The starting design was a 68-residue helical minibinder directed at an ester cyclase from Actinomadura.

Target sequence: MTAVALPGADHPLPDADLRARREAVVIEHLTTEMAGDLDACLATMPDGAHYRIMPLRRAHAGDDEVRDLLTDLLTAFPDLRLIPKLVHHAANAVIIEGRTRGTQHADWAGIPSKGRVMDIEGVIVFRFRGATMINETVYYDHAAVAEQLGAGE

Starting binder: MEEEEEFLRRFEQMREVFEKRLKRYAKSDDGKLEKFREAFERFFEMNQDIYDLNFGDPDRFLEYFERR

This is the structural model for those sequences.
């Protein structure tokens, strides 16, 4: 029986300079997003924005689709804030473990607004080609979010 | 050490992001500066906590283990 190598296990890990540059791009992406400066946010993916929202089984390709996604999010949660807890560096990714909190002010993801607070932990995987961010993939427990927001009450 | 130098390099990169966007938002009166500063401070705190855990006072590190 031969051992099965995991995908990407043989890719070289980033050196200290690349880790620092990648983390700076992640910080710029997220801080400009939280500021509502979507032009600056999208500019951190210079080859075209690409998002995957895994709990919603959605992918958004291109700056227009991603701008619409982020606009909907920030409209629904105008006080949205991300509280980062840990950062991990993989060969082609920066991974942020964190907590997201916001008060719902508009319908979102098929959930009618009842003015309730979302407060959930999640993981964001930012994929990189060198120091260029090429994708954001989001993981969180949507059933927990729906319950917090009063879905089906 | 190389690991400590990496954290200092990360803080320098963070400073560059802060200064770049501060210039962009400094003349704005639409709340972007406040939201940016708040979000940035959270990332700064995360990196400072990681730095302190890894490179803090050795005597406090031993004290931490002795509490177990």
């Amino acid at each position: 029986m031969t051992a099965v190598a995991l995908p990407g296990a043989d890719h070289p890990l980033p050196d200290a300079d690349l880790r620092a540059r990648r983390e700076a791009v992640v910080i710029e992406h997220l801080t400009t997003e939280m500021a509502g400066d979507l032009d600056a946010c999208l500019a951190t993916m210079p080859d075209g924005a690409h998002y995957r929202i895994m709990p919603l089984r959605r992918a958004h390709a291109g700056d227009d689709e991603v701008r619409d996604l982020l606009t909907d999010l920030l409209t629904a949660f105008p006080d949205l804030r991300l509280i980062p807890k840990l950062v991990h560096h993989a060969a082609n990714a920066v991974i942020i473990e964190g907590r997201t909190r916001g008060t719902q002010h508009a319908d979102w993801a098929g959930i009618p607004s009842k003015g309730r607070v979302m407060d959930i932990e999640g993981v964001i995987v930012f994929r990189f080609r060198g120091a260029t961010m090429i994708n954001e993939t989001v993981y969180y427990d949507h059933a927990a979010v729906a319950e917090q927001l009063g879905a089906g009450e | 050490m190389e690991e400590e130098e990496e954290f200092l390099r990360r803080f320098e990169q963070m400073r560059e992001v802060f200064e770049k966007r501060l210039k962009r938002y400094a003349k704005s009166d639409d709340g972007k500066l406040e939201k940016f500063r708040e979000a940035f401070e959270r990332f700064f705190e995360m990196n400072q906590d990681i730095y302190d855990l890894n490179f803090g006072d050795p005597d406090r590190f031993l004290e931490y283990f002795e509490r177990r």

Its first helix ran along a target helix, pairing charges with the target's Arg19, Glu23, Glu28 and Asp37. Its second laid Phe36, Ala39, Phe40 and Phe43 against the target's Ile27, Leu30, Thr31 and Met34, while binder Met46 covered the target strand from Pro84 to Val87.

All structures and outcomes here were computed, with each verdict coming from a prediction of the interface and none from an experiment. Each variant mutated the best binder so far, called the template, and was compared with it.

## Positions 13, 32 and 45

The first variant changed glutamine 13 to leucine, lysine 32 to arginine and glutamate 45 to arginine. Gln13 had touched the target's Ala20, Lys32 its Ala35 and Asp37, and Glu45 nothing consistently.

Predicted affinity increased sharply, and this became the template. Leu13 extended to the target's Arg21, while Arg32 added a salt bridge to its Asp37 and a hydrogen bond to its Gly36 backbone. Arg45 made no steady contact. Leucine's nonpolar surface and arginine's multiple hydrogen-bond donors may both have helped.

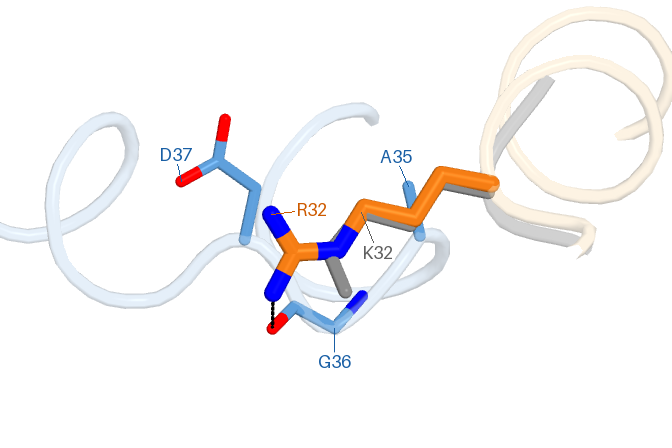
Lysine 32 to arginine beside the target's Ala35, Gly36 and Asp37, with the old side chain gray, the new one orange and target residues blue. These views use one predicted model apiece and draw its polar contacts as dashes; the discussion ignores those that don't recur across predictions.

## Positions 21 and 64

Next came arginine 21 to tyrosine and tyrosine 64 to arginine. Binder Arg21 had paired with the target's Glu28 and rested on its Thr32; Tyr64 had hydrogen-bonded to the target's Lys85 backbone.

Computed binding went up by a wide margin, and both mutations were kept. Tyr21 hydrogen-bonded to the target's Glu28 and lay against that residue, Thr32 and Ala40. Since Arg64 had no lasting contact, the ring's mix of packing and polarity seemed the likelier cause.

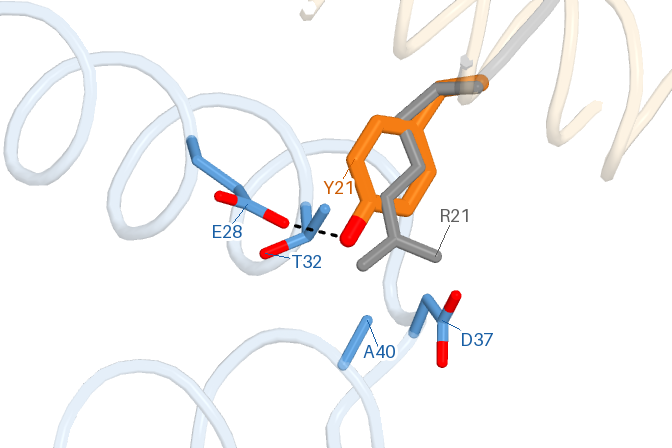
Arginine 21 to tyrosine, with the target's Glu28, Thr32, Asp37 and Ala40.

## Positions 35 and 46

This variant took lysine 35 to arginine and methionine 46 to phenylalanine. Lys35 had hydrogen-bonded to the target's Pro78 backbone, and Met46 had covered its Pro84 to Val87.

The calculation disfavored the pair. Arg35 bonded to the target's Ala35 backbone instead, and Phe46 covered the same stretch as methionine. Lost hydrogen bonds, from binder Arg32 to target Ala35 and binder Asn47 to target Glu23, may have contributed.

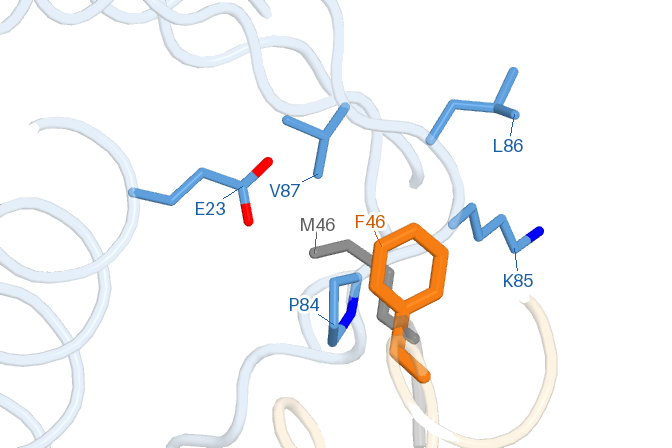
Methionine 46 to phenylalanine, with the target's Glu23 and Pro84 to Val87.

## Positions 20, 46 and 47

Methionine 46 to phenylalanine returned with lysine 20 to arginine and asparagine 47 to tyrosine. Lys20 had formed a salt bridge with the target's Glu28, and Asn47 a hydrogen bond with its Glu23.

Predicted affinity held steady, so the template stayed. Both interactions survived, and Tyr47 added packing against the target's Glu23 and Ile27, perhaps offset by binder Arg42 leaving the target's Ile83 and Pro84.

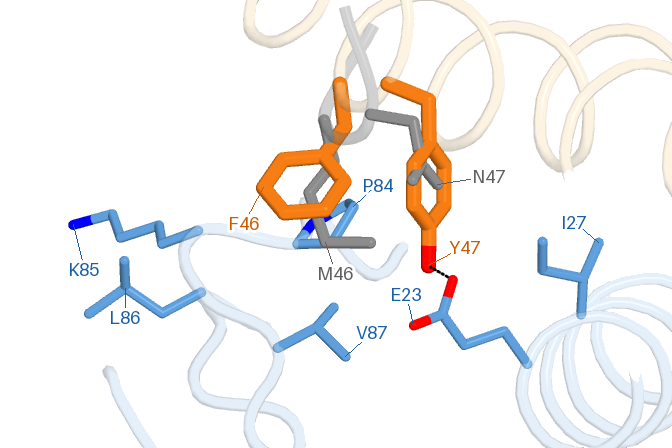
Methionine 46 to phenylalanine and asparagine 47 to tyrosine, with the target's Glu23, Ile27 and Pro84 to Val87.

## Positions 32, 42 and 46

Here arginine 32 to phenylalanine and arginine 42 to aspartate joined methionine 46 to phenylalanine. Arg32 had hydrogen-bonded to the target's Ala35 and Gly36 backbone; Arg42 had lain on its Ile83, Pro84 and like-charged Arg81.

The result was expected to be a much weaker binder. Asp42 gained a salt bridge to the target's Arg81 but gave up its packing. Phe32 still touched the loop but could not hydrogen-bond to it, a plausible source of the loss.

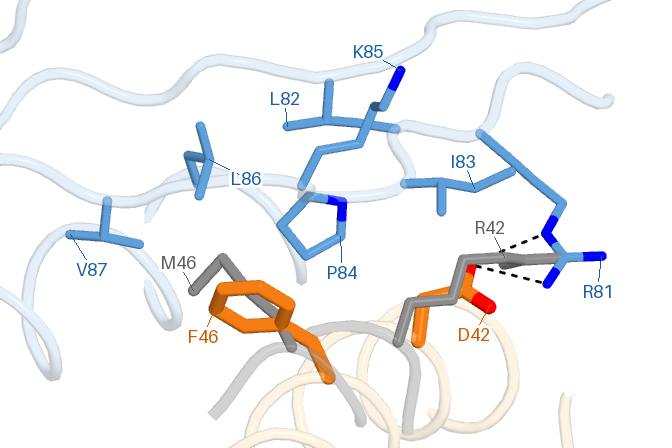
Methionine 46 to phenylalanine and arginine 42 to aspartate, along the target's Arg81 to Val87.

## Positions 21, 25 and 42

The mutations were tyrosine 21 to phenylalanine, tyrosine 25 to leucine and arginine 42 to proline. The tyrosines had hydrogen-bonded to the target's Glu28 and Asp37, respectively, and Arg42 had rested on its strand.

Computed binding fell steeply. Phe21 kept its packing without the hydrogen bond, Leu25 only grazed the target's Asp37, and Pro42 touched just its Pro84. The missing hydroxyls probably hurt, and proline may have strained the helix.

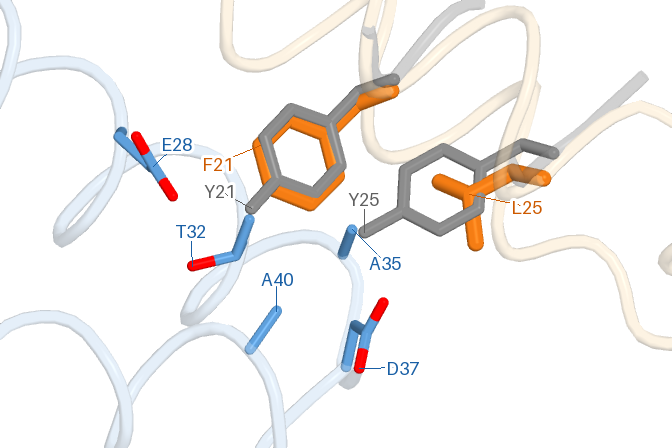
Tyrosine 21 to phenylalanine and tyrosine 25 to leucine, with the target's Glu28, Thr32, Ala35, Asp37 and Ala40.

## Positions 9, 25 and 42

Tyrosine 25 to leucine and arginine 42 to proline were then combined with arginine 9 to leucine. Arg9 had paired with the target's Asp17 and touched its Ala20.

This variant was predicted to bind more weakly. Leu9 kept both neighbors but lost the salt bridge, and Leu25 again scarcely reached the target's Asp37. The drop was milder than the previous one, hinting that retaining Tyr21 mattered.

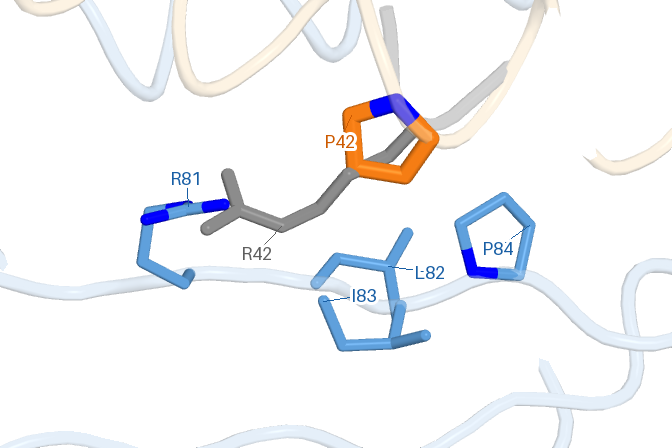
Arginine 42 to proline, beside the target's Arg81 to Pro84.

## Positions 9, 20 and 21

Another combination brought together arginine 9 to leucine, lysine 20 to arginine and tyrosine 21 to phenylalanine. Arg9 had engaged the target's Asp17, and the other two its Glu28.

Predicted affinity decreased greatly. Arg20 preserved its salt bridge, but Leu9 and Phe21 offered only packing. Both variants containing Phe21 had now fared badly, suggesting that the target's Glu28 needed the tyrosine hydroxyl.

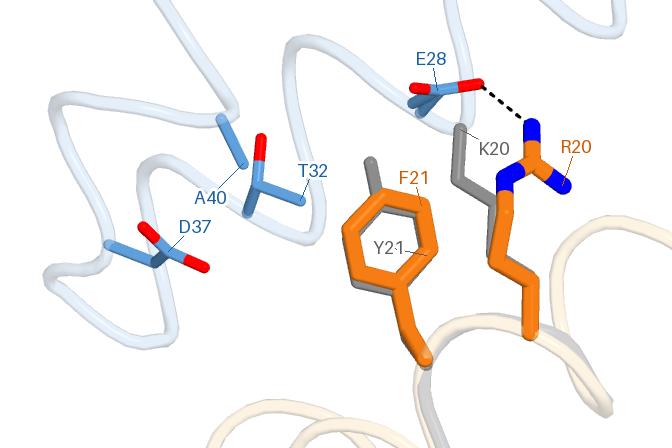
Tyrosine 21 to phenylalanine and lysine 20 to arginine, with the target's Glu28, Thr32, Asp37 and Ala40.

## Positions 20 and 32

Lysine 20 to arginine was paired with arginine 32 to valine. Lys20 had bridged to the target's Glu28, and Arg32 had gripped its Ala35 to Asp37.

The calculation strongly disfavored this variant. Val32 merely brushed the target's Ala35, while Arg20 kept its bridge. Because Arg20 had appeared in a neutral variant, the short, nonpolar valine was the likelier culprit.

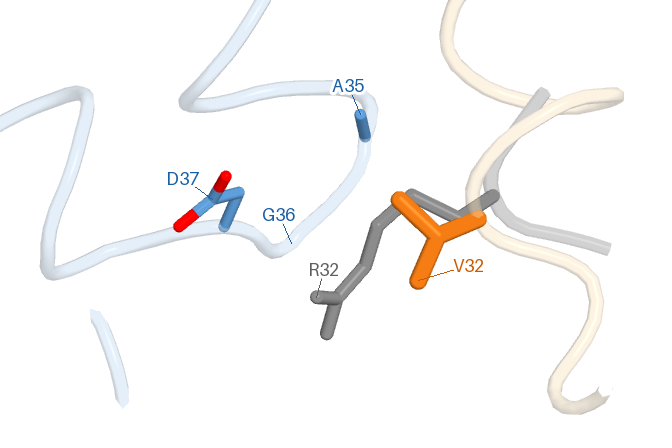
Arginine 32 to valine, beside the target's Ala35, Gly36 and Asp37.

## Positions 24, 38 and 43

This variant changed arginine 24 to alanine, glutamate 38 to arginine and phenylalanine 43 to serine. Arg24 and Glu38 had paired with the target's Asp37 and Arg81, respectively. Phe43 had nestled among its Ile27, Leu30, Thr31, Leu82 and Pro84.

Computed binding dropped heavily, and the binder could not be placed reliably. Removing the central ring along with the charge pairs probably stripped away too much support.

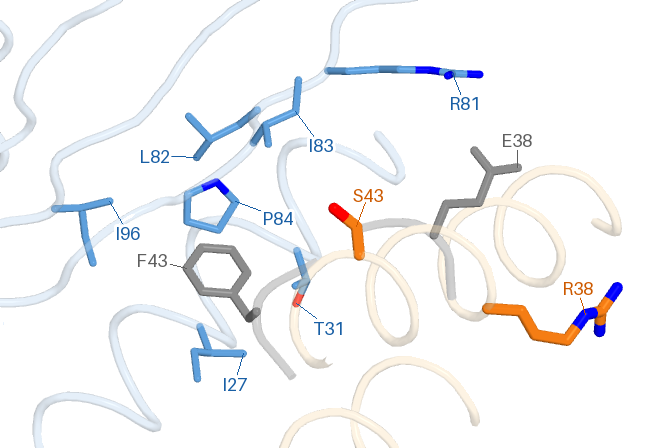
Phenylalanine 43 to serine and glutamate 38 to arginine, laid onto the template's pose near the target's Ile27, Thr31 and Arg81 to Pro84.

## Positions 10, 39 and 68

Next were arginine 10 to asparagine, alanine 39 to histidine and arginine 68 to tyrosine. Arg10 had paired with the target's Glu23, binder Ala39 had sat against its Thr31 and Met34, and Arg68 had skimmed its Lys85.

The variant was predicted to bind far more weakly. Yet Asn10 hydrogen-bonded to the target's Glu23, His39 to its Leu82 backbone, and Tyr68 rested on its Lys85. These contacts did not explain the loss, though crowding at position 39 or the lost salt bridge might.

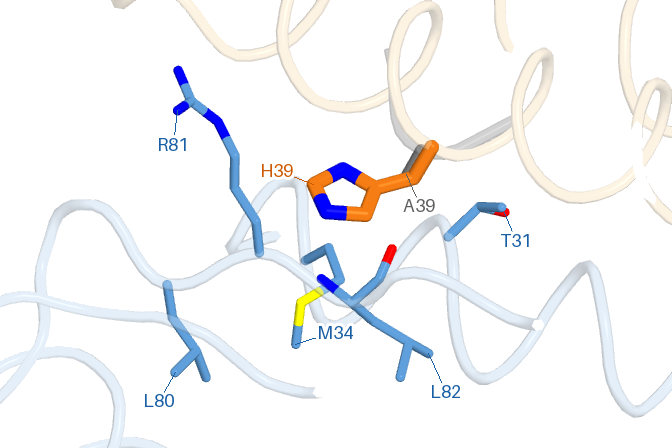
Alanine 39 to histidine, with the target's Thr31, Met34 and Leu80 to Leu82.

## Positions 20, 47 and 50

The mutations here were lysine 20 to isoleucine, asparagine 47 to alanine and isoleucine 50 to leucine. Lys20 and Asn47 had bonded to the target's Glu28 and Glu23, respectively; Ile50 had grazed its Val87.

Predicted affinity decreased. Ile20 and Ala47 made no steady contact, and Leu50 only brushed the target's Leu86 and Val87. Losing partners for both glutamates was the likely cost.

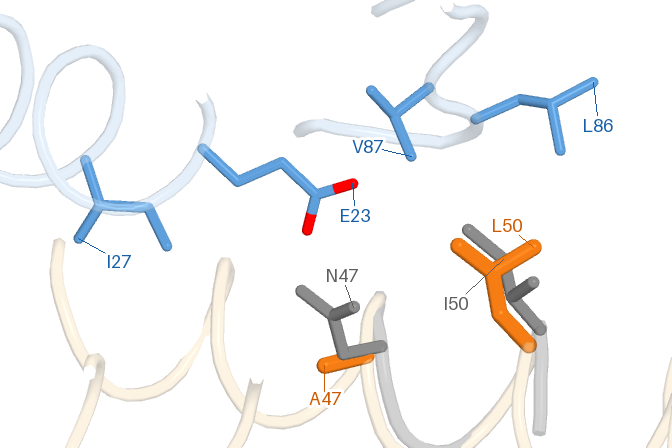
Isoleucine 50 to leucine and asparagine 47 to alanine, with the target's Glu23, Ile27, Leu86 and Val87.

## Positions 10, 13 and 20

The first helix received arginine 10 to lysine, leucine 13 to tyrosine and lysine 20 to tyrosine. Arg10 and Lys20 had paired with the target's Glu23 and Glu28, while Leu13 had lain over its Ala20, Arg21 and Ala24.

This was expected to be a far weaker binder, and its placement was uncertain. Tyr13 may have been too bulky between the helices, and Tyr20 could not form a salt bridge.

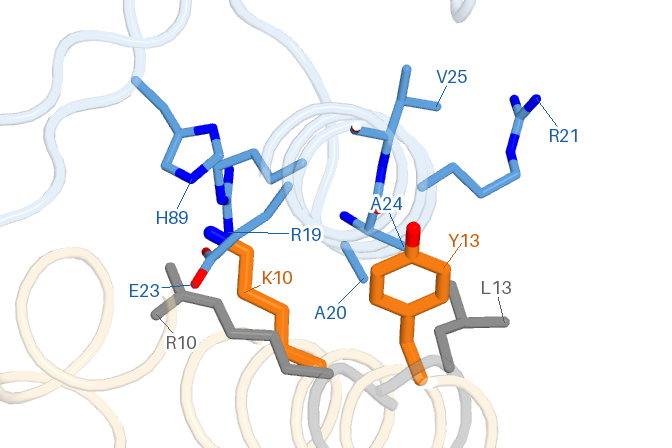
Leucine 13 to tyrosine and arginine 10 to lysine, laid onto the template's pose beside the target's Arg19 to Ala24.

## Positions 35, 38 and 40

The second helix received lysine 35 to valine, glutamate 38 to arginine and phenylalanine 40 to glutamine. These residues had contacted the target's Pro78 backbone, Arg81 and Ile27, respectively.

Computed binding went far down, with no dependable binding geometry. Arg38 may have repelled the target's Arg81, and polar glutamine was presumably a poor partner for its Ile27.

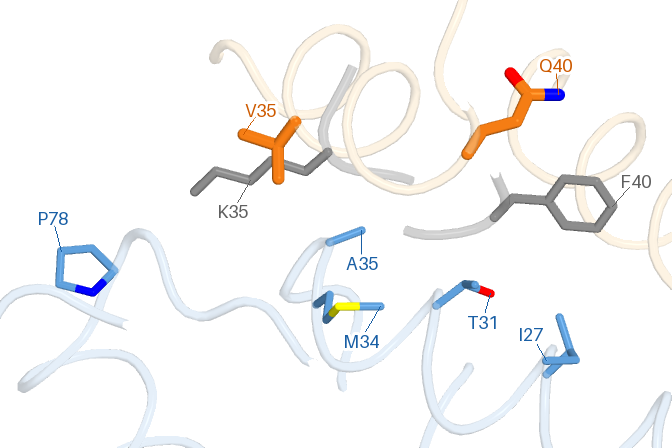
Lysine 35 to valine and phenylalanine 40 to glutamine, with the target's Ile27, Thr31, Met34, Ala35 and Pro78.

## Positions 3, 35 and 46

Lysine 35 to arginine and methionine 46 to phenylalanine reappeared with glutamate 3 to threonine. Glu3 had made no steady contact, while Lys35 and Met46 had met the target's Pro78 and its Pro84 to Val87.

The calculation favored this variant, which became the template. Arg35 and Phe46 sat as in their earlier, disfavored pairing, so Thr3 made the difference despite lacking steady contact itself. It may have repositioned the binder's tip: Glu2 now touched the target's Ala16 and took over from Glu6 in bridging to its Arg19.

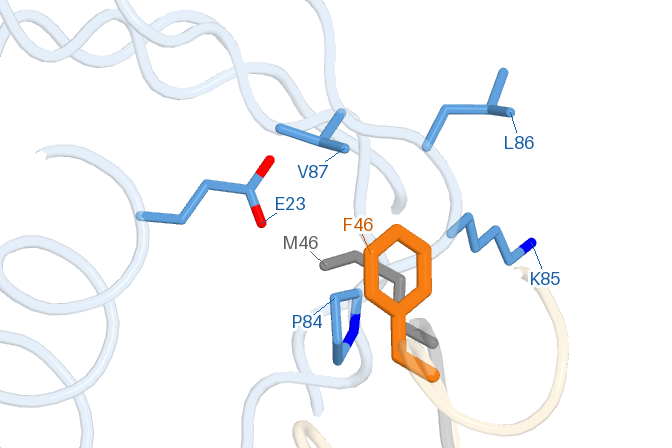
Methionine 46 to phenylalanine, near the target's Glu23 and Pro84 to Val87.

## Positions 47 and 67

Asparagine 47 to tyrosine was tried with arginine 67 to lysine. In this template Asn47 had only skimmed the target's Glu23 and Ile27, and Arg67 had no lasting contact.

Computed binding was essentially unchanged, and neither mutation was kept. Tyr47 packed against both target residues and hydrogen-bonded to Glu23, but again those contacts brought no evident gain.

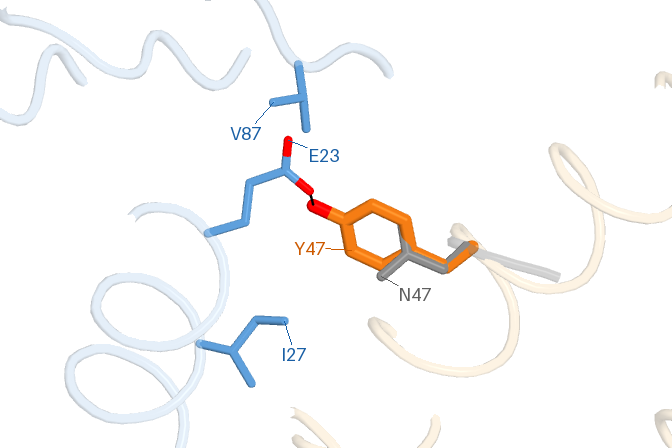
Asparagine 47 to tyrosine, with the target's Glu23, Ile27 and Val87.

## Positions 12 and 42

This variant changed glutamate 12 to aspartate and arginine 42 to aspartate. Glu12 had no regular partner, and Arg42 had leaned on the target's Arg81 and Ile83.

Predicted affinity stayed about level, leaving the template in place. Asp42 traded packing for a salt bridge with the target's Arg81, apparently an even exchange. That pointed further to Phe32 as the liability in the earlier Asp42 variant.

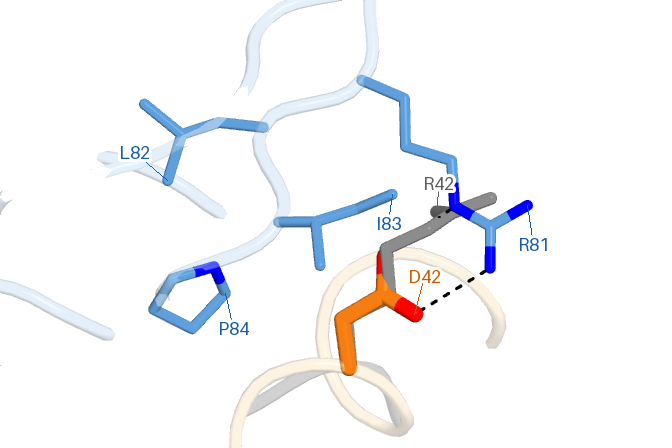
Arginine 42 to aspartate, beside the target's Arg81 to Pro84.

## Positions 35, 39 and 46

The mutations were arginine 35 to leucine, alanine 39 to isoleucine and phenylalanine 46 to methionine. Arg35 had hydrogen-bonded to the target's Ala35 backbone, binder Ala39 had touched its Thr31 and Met34, and Phe46 had covered its strand.

The variant was predicted to bind much more weakly. Leu35 gained packing but lost the hydrogen bond, Ile39 reached further to the target's Ile27 and Leu30, and Met46 kept the same neighbors. As with histidine, a larger residue at 39 may have disturbed a close fit.

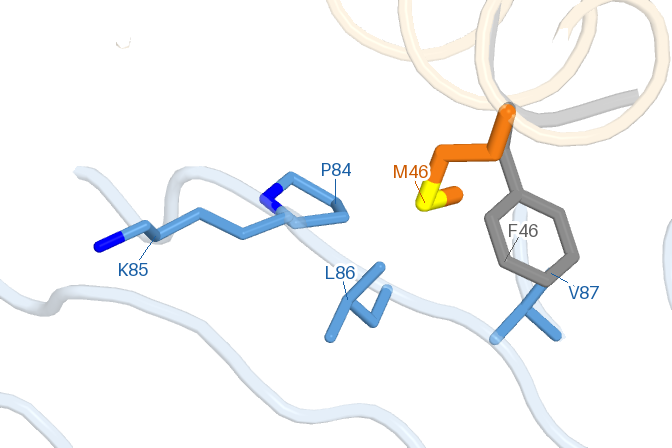
Phenylalanine 46 to methionine, with the old binder laid onto the new pose beside the target's Pro84 to Val87.

## The design and its target

The best design was the variant that introduced Thr3, and it also carried Leu13, Tyr21, Arg32, Arg35, Arg45, Phe46 and Arg64. It was predicted to bind far more tightly than the start, with a confidently modelled interface.

Final binder: METEEEFLRRFELMREVFEKYLKRYAKSDDGRLERFREAFERFFRFNQDIYDLNFGDPDRFLERFERR

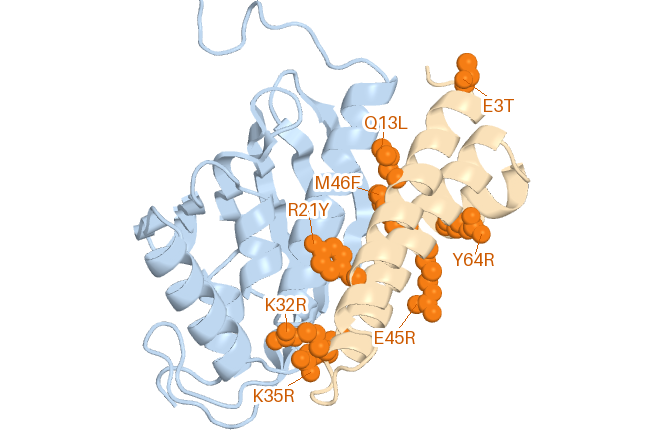
The whole final complex, with the target pale blue, the binder pale orange and side chains that differ from the start as orange spheres.

Although mutations always came in groups, the predictions favored a consistent pattern: a nonpolar center with hydrogen-bond donors around it. Binder Phe36, Phe40 and Phe43 covered the target's Ile27 and Thr31, with a small alanine at 39 and leucine at 13. Methionine or phenylalanine could serve at 46.

Around that center, the calculation favored Tyr21 and a positive residue at 20 for the target's Glu28, and Arg24, Tyr25 and Arg32 for its loop around Asp37. Positions 42 and 47 allowed some choice. The predictions argued against losing the tyrosine hydroxyls or central rings, enlarging residue 39, and placing a nonpolar residue at 32, proline at 42 or arginine at 38.